# Reshaping a nanobody against a VapC45 PIN-like domain

The target is a VapC45 PIN-like domain-containing protein from Actinomycetota.

Target sequence: MAARFFVDENDLALGKALAAMHDGVVYPGHPELPEVPRRTQDDLWLPVIGERQLVVITRDRRIRYRPVEKRAWVDHRVRGFVLTGTGSQSTTDSLAILERHWSALTALAEERPVGPWMHAVTTGSVREVDLS

Starting nanobody, numbered sequentially along the chain: DVQLVESGGGLVQPGGSLRLSCAYSGSGSRVFIVDWYRQAPGKERELVAGITSGSPNYADSTNYADSVKGRFTISRDSAKNTVYLQMNSLKPEDTAVYYCNANALVGLNVNNYWGQGTQVTVSS

All structures and binding changes here come from a computational model of the interface, and none has been measured.

## CDR1 and CDR3 at the target's helical face

The binder is altered by I33G in CDR1. Its grip on the target is thereby predicted to loosen. Ile33 rests against the target's Arg100, whose long side chain offers a nonpolar stretch beneath its charged tip. Glycine has no side chain to cover it and makes no lasting contact. The binder's Asn103 also loses its hydrogen bond to the backbone of the target's Gly124, so the cost may spread beyond CDR1. The starting sequence remains the working design.

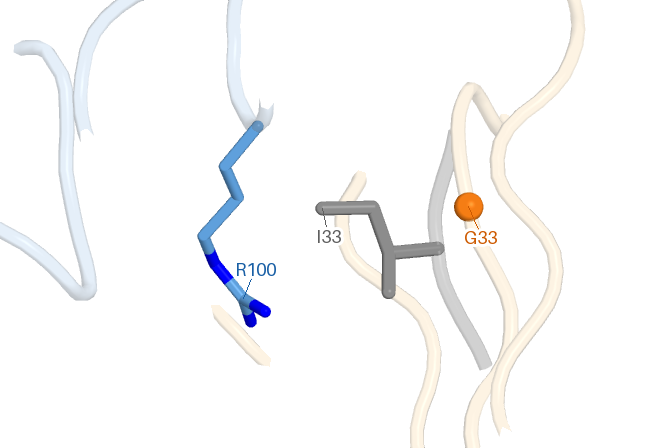
The I33G change beside the target's Arg100, with the old side chain in gray, the new one in orange and target residues in blue. These views use one predicted model apiece and draw its polar contacts as dashes; only those that persist from model to model count as bonds in the text.

Bearing the N103E substitution in CDR3, the binder is expected to bind less strongly. Glutamate trades the hydrogen bond to the target's Gly124 backbone for a salt bridge with Arg100 and a hydrogen bond to His101, while the binder's Val110 gains contact with the target's Ala104. These apparent gains do not explain the result. One possibility is that Arg100, already paired with the binder's Asp35, cannot repay the cost of drawing another acid out of water. Asn103 stays.

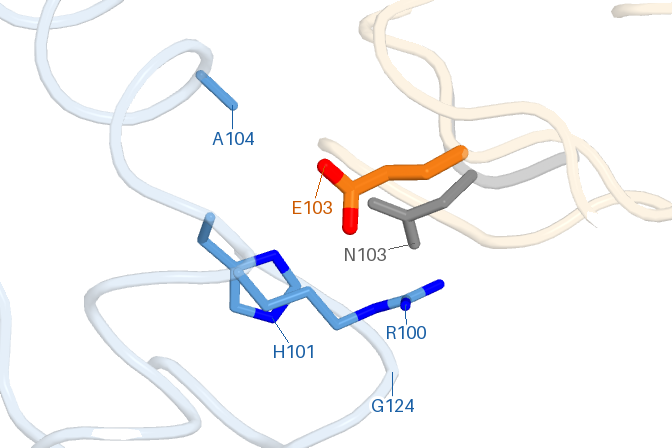
N103E among the target's Arg100, His101, Ala104 and Gly124.

Upon F32E in CDR1, the complex is predicted to form far less readily. Phe32 lies across the target's Ser103 and Ala104, small helical residues that leave room for a flat ring. With glutamate there, the model cannot place the binder reliably. A charged group is probably a poor cover for this uncharged patch, and Phe32 is retained.

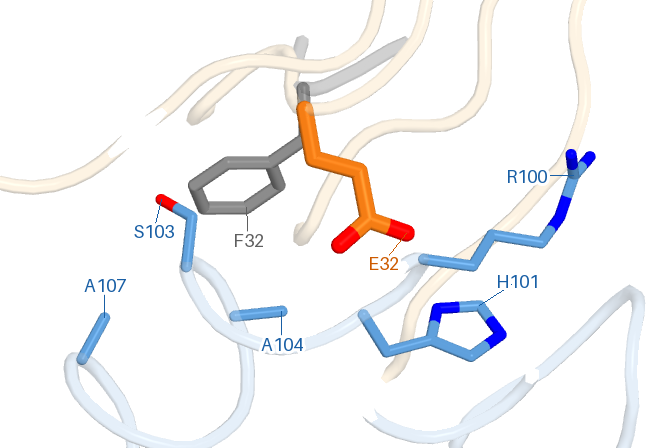
F32E near the target's Arg100, His101, Ser103, Ala104 and Ala107.

## CDR2 and CDR1 along the helix

The S55V change alters CDR2, and the modelled grip tightens. Ser55 only grazes the target's Ser103, whereas Val55 settles against that residue and hydrogen-bonds to it through the binder's backbone. The branched, nonpolar side chain plausibly fills the space better and helps seat the loop. This mutant becomes the working design.

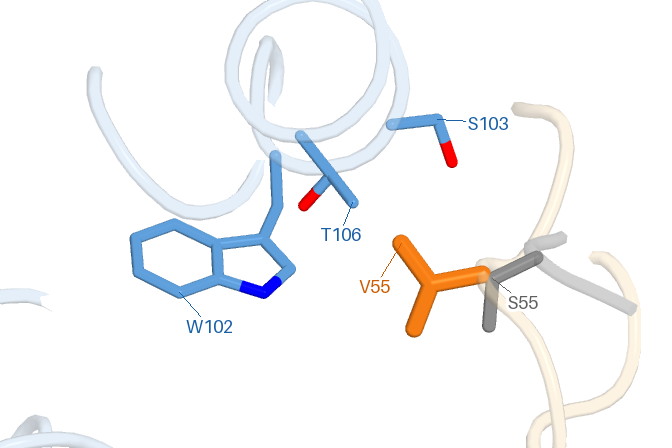
S55V beside the target's Trp102, Ser103 and Thr106.

With R30Q in CDR1, the binder is predicted to bind much less strongly than the working design. Arg30 forms a salt bridge with the target's Glu111. Glutamine still reaches that residue, but offers only a neutral hydrogen bond. Since the partner is the same, the large drop suggests that the positive charge itself matters. Arg30 is kept.

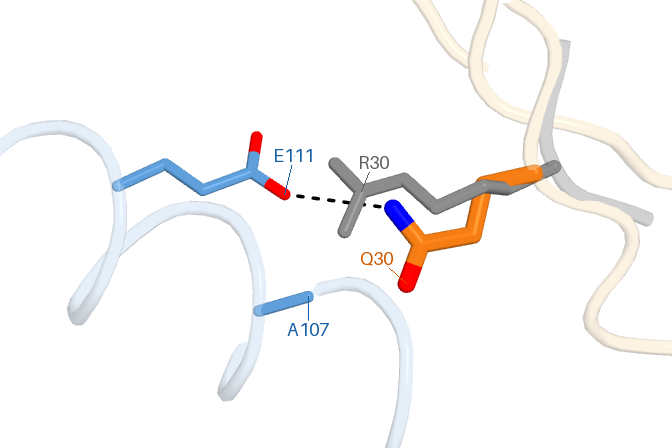
R30Q with the target's Ala107 and Glu111.

Upon T52F in CDR2, the modelled complex forms less readily. Thr52 makes only a glancing contact with the target's Arg100, and Phe52 lies more fully against it. Aromatic rings often pair well with arginine, so the contacts leave this loss unexplained. The working design keeps Thr52.

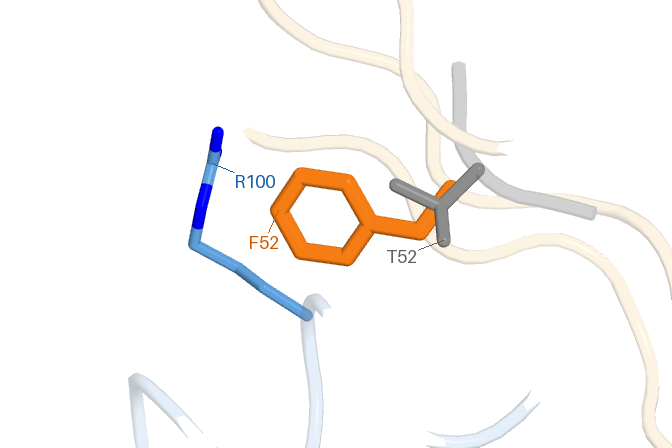
T52F next to the target's Arg100.

## The Gly124 loop and the patch around Ala104

The binder is altered by N112S in CDR3, and its predicted grip stays about as it was. Asn112 hydrogen-bonds to the backbone of the target's Gly124, which the shorter serine scarcely reaches. Meanwhile, the binder's Asn103 gains a hydrogen bond to the target's Arg100. The loss and gain may roughly cancel, and the change is not adopted.

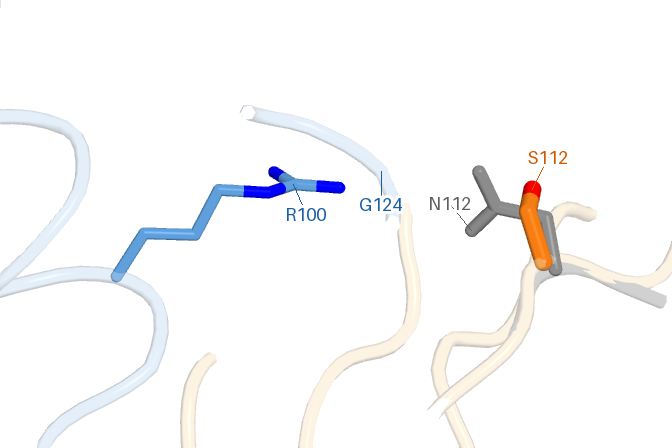
N112S with the target's Gly124 and Arg100.

Carrying F32Q, the binder is expected to hold the target far less strongly. In the working design, Phe32 covers the target's Ser103, Ala104 and Ala107. Glutamine leaves the model without a dependable arrangement for the complex. Because this neutral residue fails as glutamate does, charge alone is an unlikely explanation, and the patch seems to need the broad nonpolar ring. Phe32 stays.

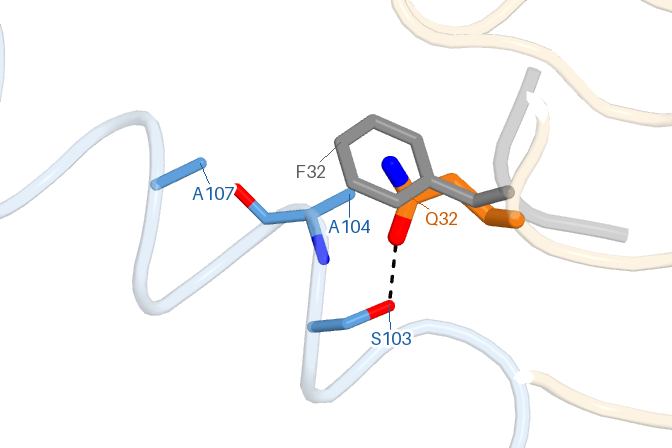
F32Q over the target's Ser103, Ala104 and Ala107.

## CDR loops across the helix and strands

Upon F32Y, N103Y, N109L and N112L together, the complex is predicted to form much less readily, and its geometry becomes uncertain. Tyr32 adds a hydroxyl to the ring that covers the helical patch. The other changes replace CDR3 asparagines that hydrogen-bond to the target: Asn103 to His101 and the Gly124 backbone, Asn109 to the Glu128 backbone, and Asn112 to the Gly124 backbone. Leucine side chains cannot make such bonds, and tyrosine needs much more room. No single change can be blamed, and none is carried forward.

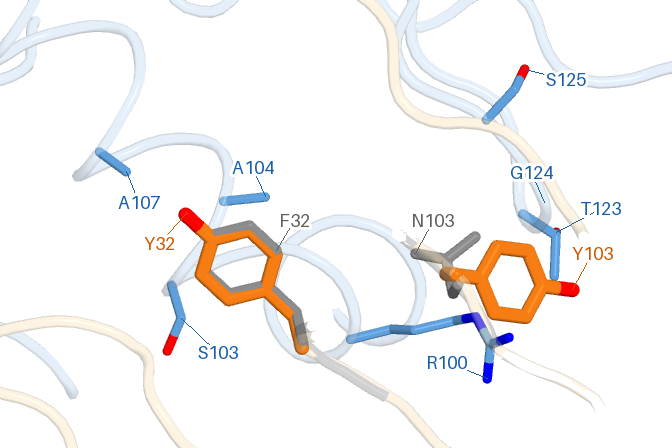
N103Y and F32Y overlaid on the working design's pose, near the target's Arg100, Ser103, Ala104, Ala107 and Gly124.

Another mutant combines R30S, D35G, G54L and N111D. Its computed grip is far looser, and no trustworthy binding position emerges. The binder gives up the side chains that form salt bridges from Arg30 to the target's Glu111 and from Asp35 to Arg100. Leucine adds bulk where Gly54 brings its backbone up to the target's Ser103, and aspartate replaces Asn111, which hydrogen-bonds to the target's Arg127. Losing Arg30 could account for much of this, given R30Q, but the effects cannot be separated. The working design is unchanged.

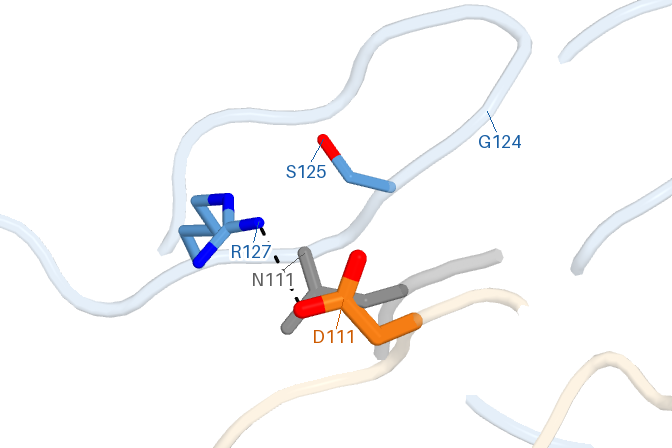
N111D near the target's Gly124, Ser125 and Arg127.

Bearing the I33P substitution, the binder is predicted to bind far more weakly. Proline still touches the target's Arg100, as isoleucine does, but its surroundings shift. The binder's Phe32 lifts off the target's Ser103 and Ala104, Val31 meets Ser103 instead, and the binder's Asn103 loses its bond to the Gly124 backbone. Proline restricts the backbone and probably bends CDR1 out of its useful shape. Keeping a residue's own contact is not enough if its neighbors are displaced, and Ile33 remains.

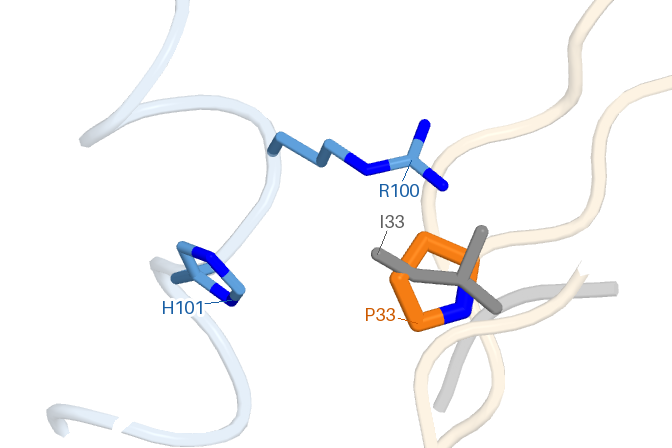
I33P beside the target's Arg100 and His101.

Upon R30G, D35A, L108Q and V110P, the complex is expected to form far less readily. The binder moves to a different position, with Ala35 brushing the target's Ala20 and Pro110 against Ala13, while Gly30 and Gln108 find no stable partner. The salt bridges to Glu111 and Arg100 are gone, as are the contacts of the binder's Leu108 with the target's Arg112 and His119. Val110 normally pairs backbone to backbone with the target's Val126, and proline lacks the amide hydrogen often needed for such pairing. Together these losses probably unseat the binder, and the mutant is discarded.

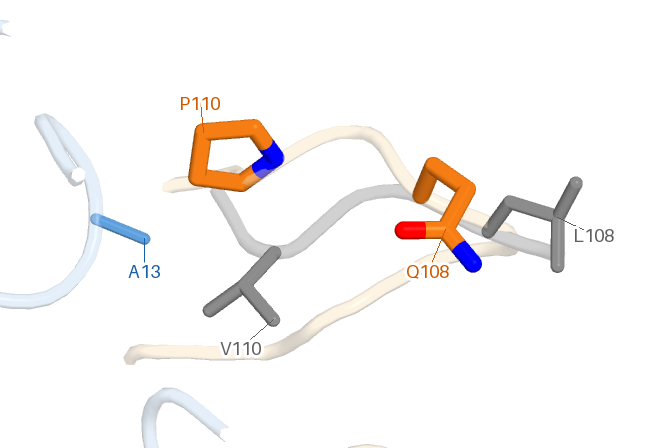
V110P and L108Q with the target's Ala13, showing the working design overlaid on the mutant's pose.

## Position 33 and CDR2 around Arg100

The binder is altered by I33V, T52F, S53N and G54A. Its grip is thereby predicted to tighten. Val33 preserves the contact with the target's Arg100, and Phe52 lies against both Glu99 and Arg100. Asn53 and Ala54 keep the backbone hydrogen bonds that their predecessors make to the target's Ser103. The binder's Asn103 exchanges its bond to the Gly124 backbone for one to Arg100, and Val55 no longer presses against Ser103.

T52F is unfavorable alone, so its effect appears to depend on its neighbors. The smaller Val33 or the altered CDR2 may let the ring fit better, but no change can be credited individually. All four join S55V in the working design.

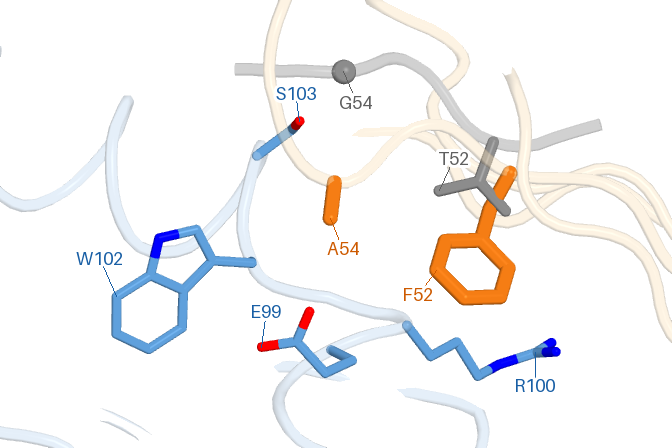
G54A and T52F with the target's Glu99, Arg100, Trp102 and Ser103.

## CDR3 along the strands and the Gly124 loop

With F32P, L108Q, N109I and N112D, the binder is expected to bind much less strongly, and the model settles on no convincing complex. Proline removes the ring from the target's Ser103 and Ala104. Glutamine replaces the binder's Leu108, a nonpolar partner for the target's Arg112. Isoleucine cannot reproduce Asn109's hydrogen bond to the Glu128 backbone, and Asp112 introduces a charge where asparagine now rests against Gly124. The loss of Phe32 is a likely contributor, though it is not isolated here. None of these changes is kept.

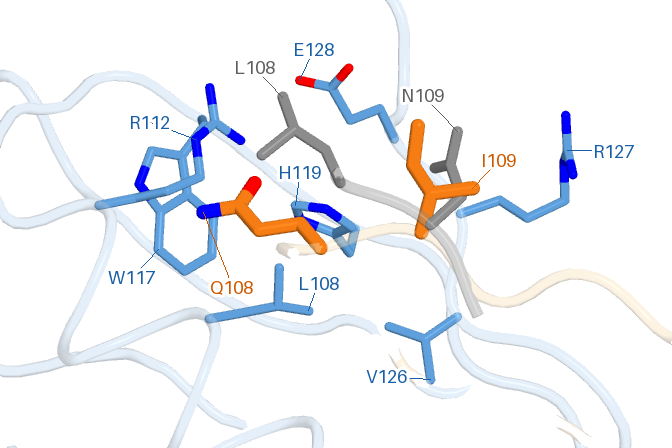
L108Q and N109I overlaid on the working design's pose, near the target's Leu108, Arg112, His119, Arg127 and Glu128.

Upon N112S in the current working design, the complex is predicted to form more readily. Asn112 here leans on the target's Gly124 without hydrogen-bonding to it, and serine makes only faint contact. Less contact does not by itself explain a gain. However, the change no longer sacrifices a hydrogen bond, which may be why it helps now after being neutral earlier. Ser112 is carried forward.

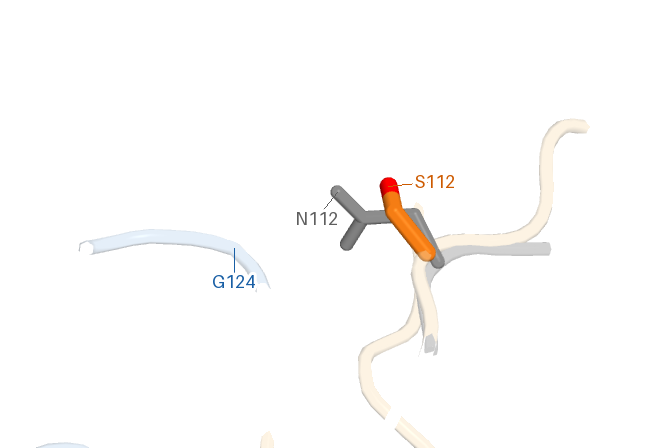
N112S beside the target's Gly124.

The changes N103W, V110W, N111Q and S112L alter CDR3 together. The predicted grip loosens greatly, and the binder's placement becomes unreliable. Asn103 normally hydrogen-bonds to the target's Arg100 while nestling against His101 and Gly124. Val110 lies along the target's Val126, Asn111 bonds to Arg127, and Ser112 skims Gly124. Every replacement is larger, so crowding is a reasonable guess, although its source cannot be pinned down. The working design stands.

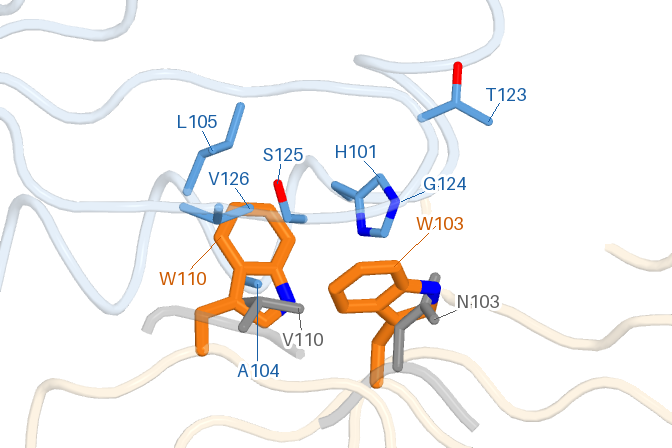
V110W and N103W near the target's His101, Ala104, Leu105, Gly124 and Val126.

## The interface as a whole

The best design carries I33V, T52F, S53N, G54A, S55V and N112S. It is predicted to bind far more strongly than the starting nanobody, and its interface is modelled with confidence.

Final sequence: DVQLVESGGGLVQPGGSLRLSCAYSGSGSRVFVVDWYRQAPGKERELVAGIFNAVPNYADSTNYADSVKGRFTISRDSAKNTVYLQMNSLKPEDTAVYYCNANALVGLNVNSYWGQGTQVTVSS

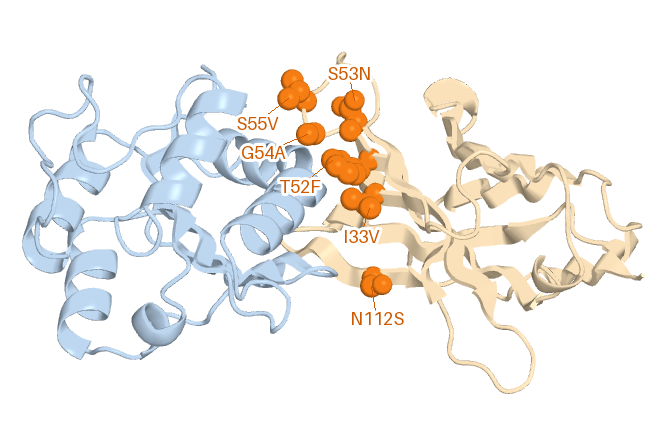
The whole final complex, with the target in pale blue, the binder in pale orange and the side chains that differ from the start as orange spheres.

On the target's helical face, the predictions favor a positive charge at binder position 30, opposite Glu111, and phenylalanine at 32, over Ser103 and Ala104. The target's Arg100 is a hub, met by a branched nonpolar residue at binder position 33, an acid at 35 and a neutral hydrogen-bonding amide at 103. CDR2 holds the target's Ser103 through the backbone of positions 53 and 54. Valine is favored at 55, while phenylalanine at 52 appears in a favorable mutant only with its accompanying changes.

In CDR3, the favored design keeps Leu105 against the target's Leu108, and its own Leu108 against Arg112 with a backbone bond to His119. Val110 pairs with the target's Val126, and Asn109 and Asn111 hydrogen-bond to the Glu128 backbone and Arg127. These binder positions are never varied alone, so their individual needs are less certain. A small serine suits position 112 once position 33 and CDR2 are remodelled.

The predictions argue against neutralizing Arg30, replacing Phe32 with a polar residue, putting glycine or proline at 33, adding an acid at 103, or enlarging several CDR3 side chains at once.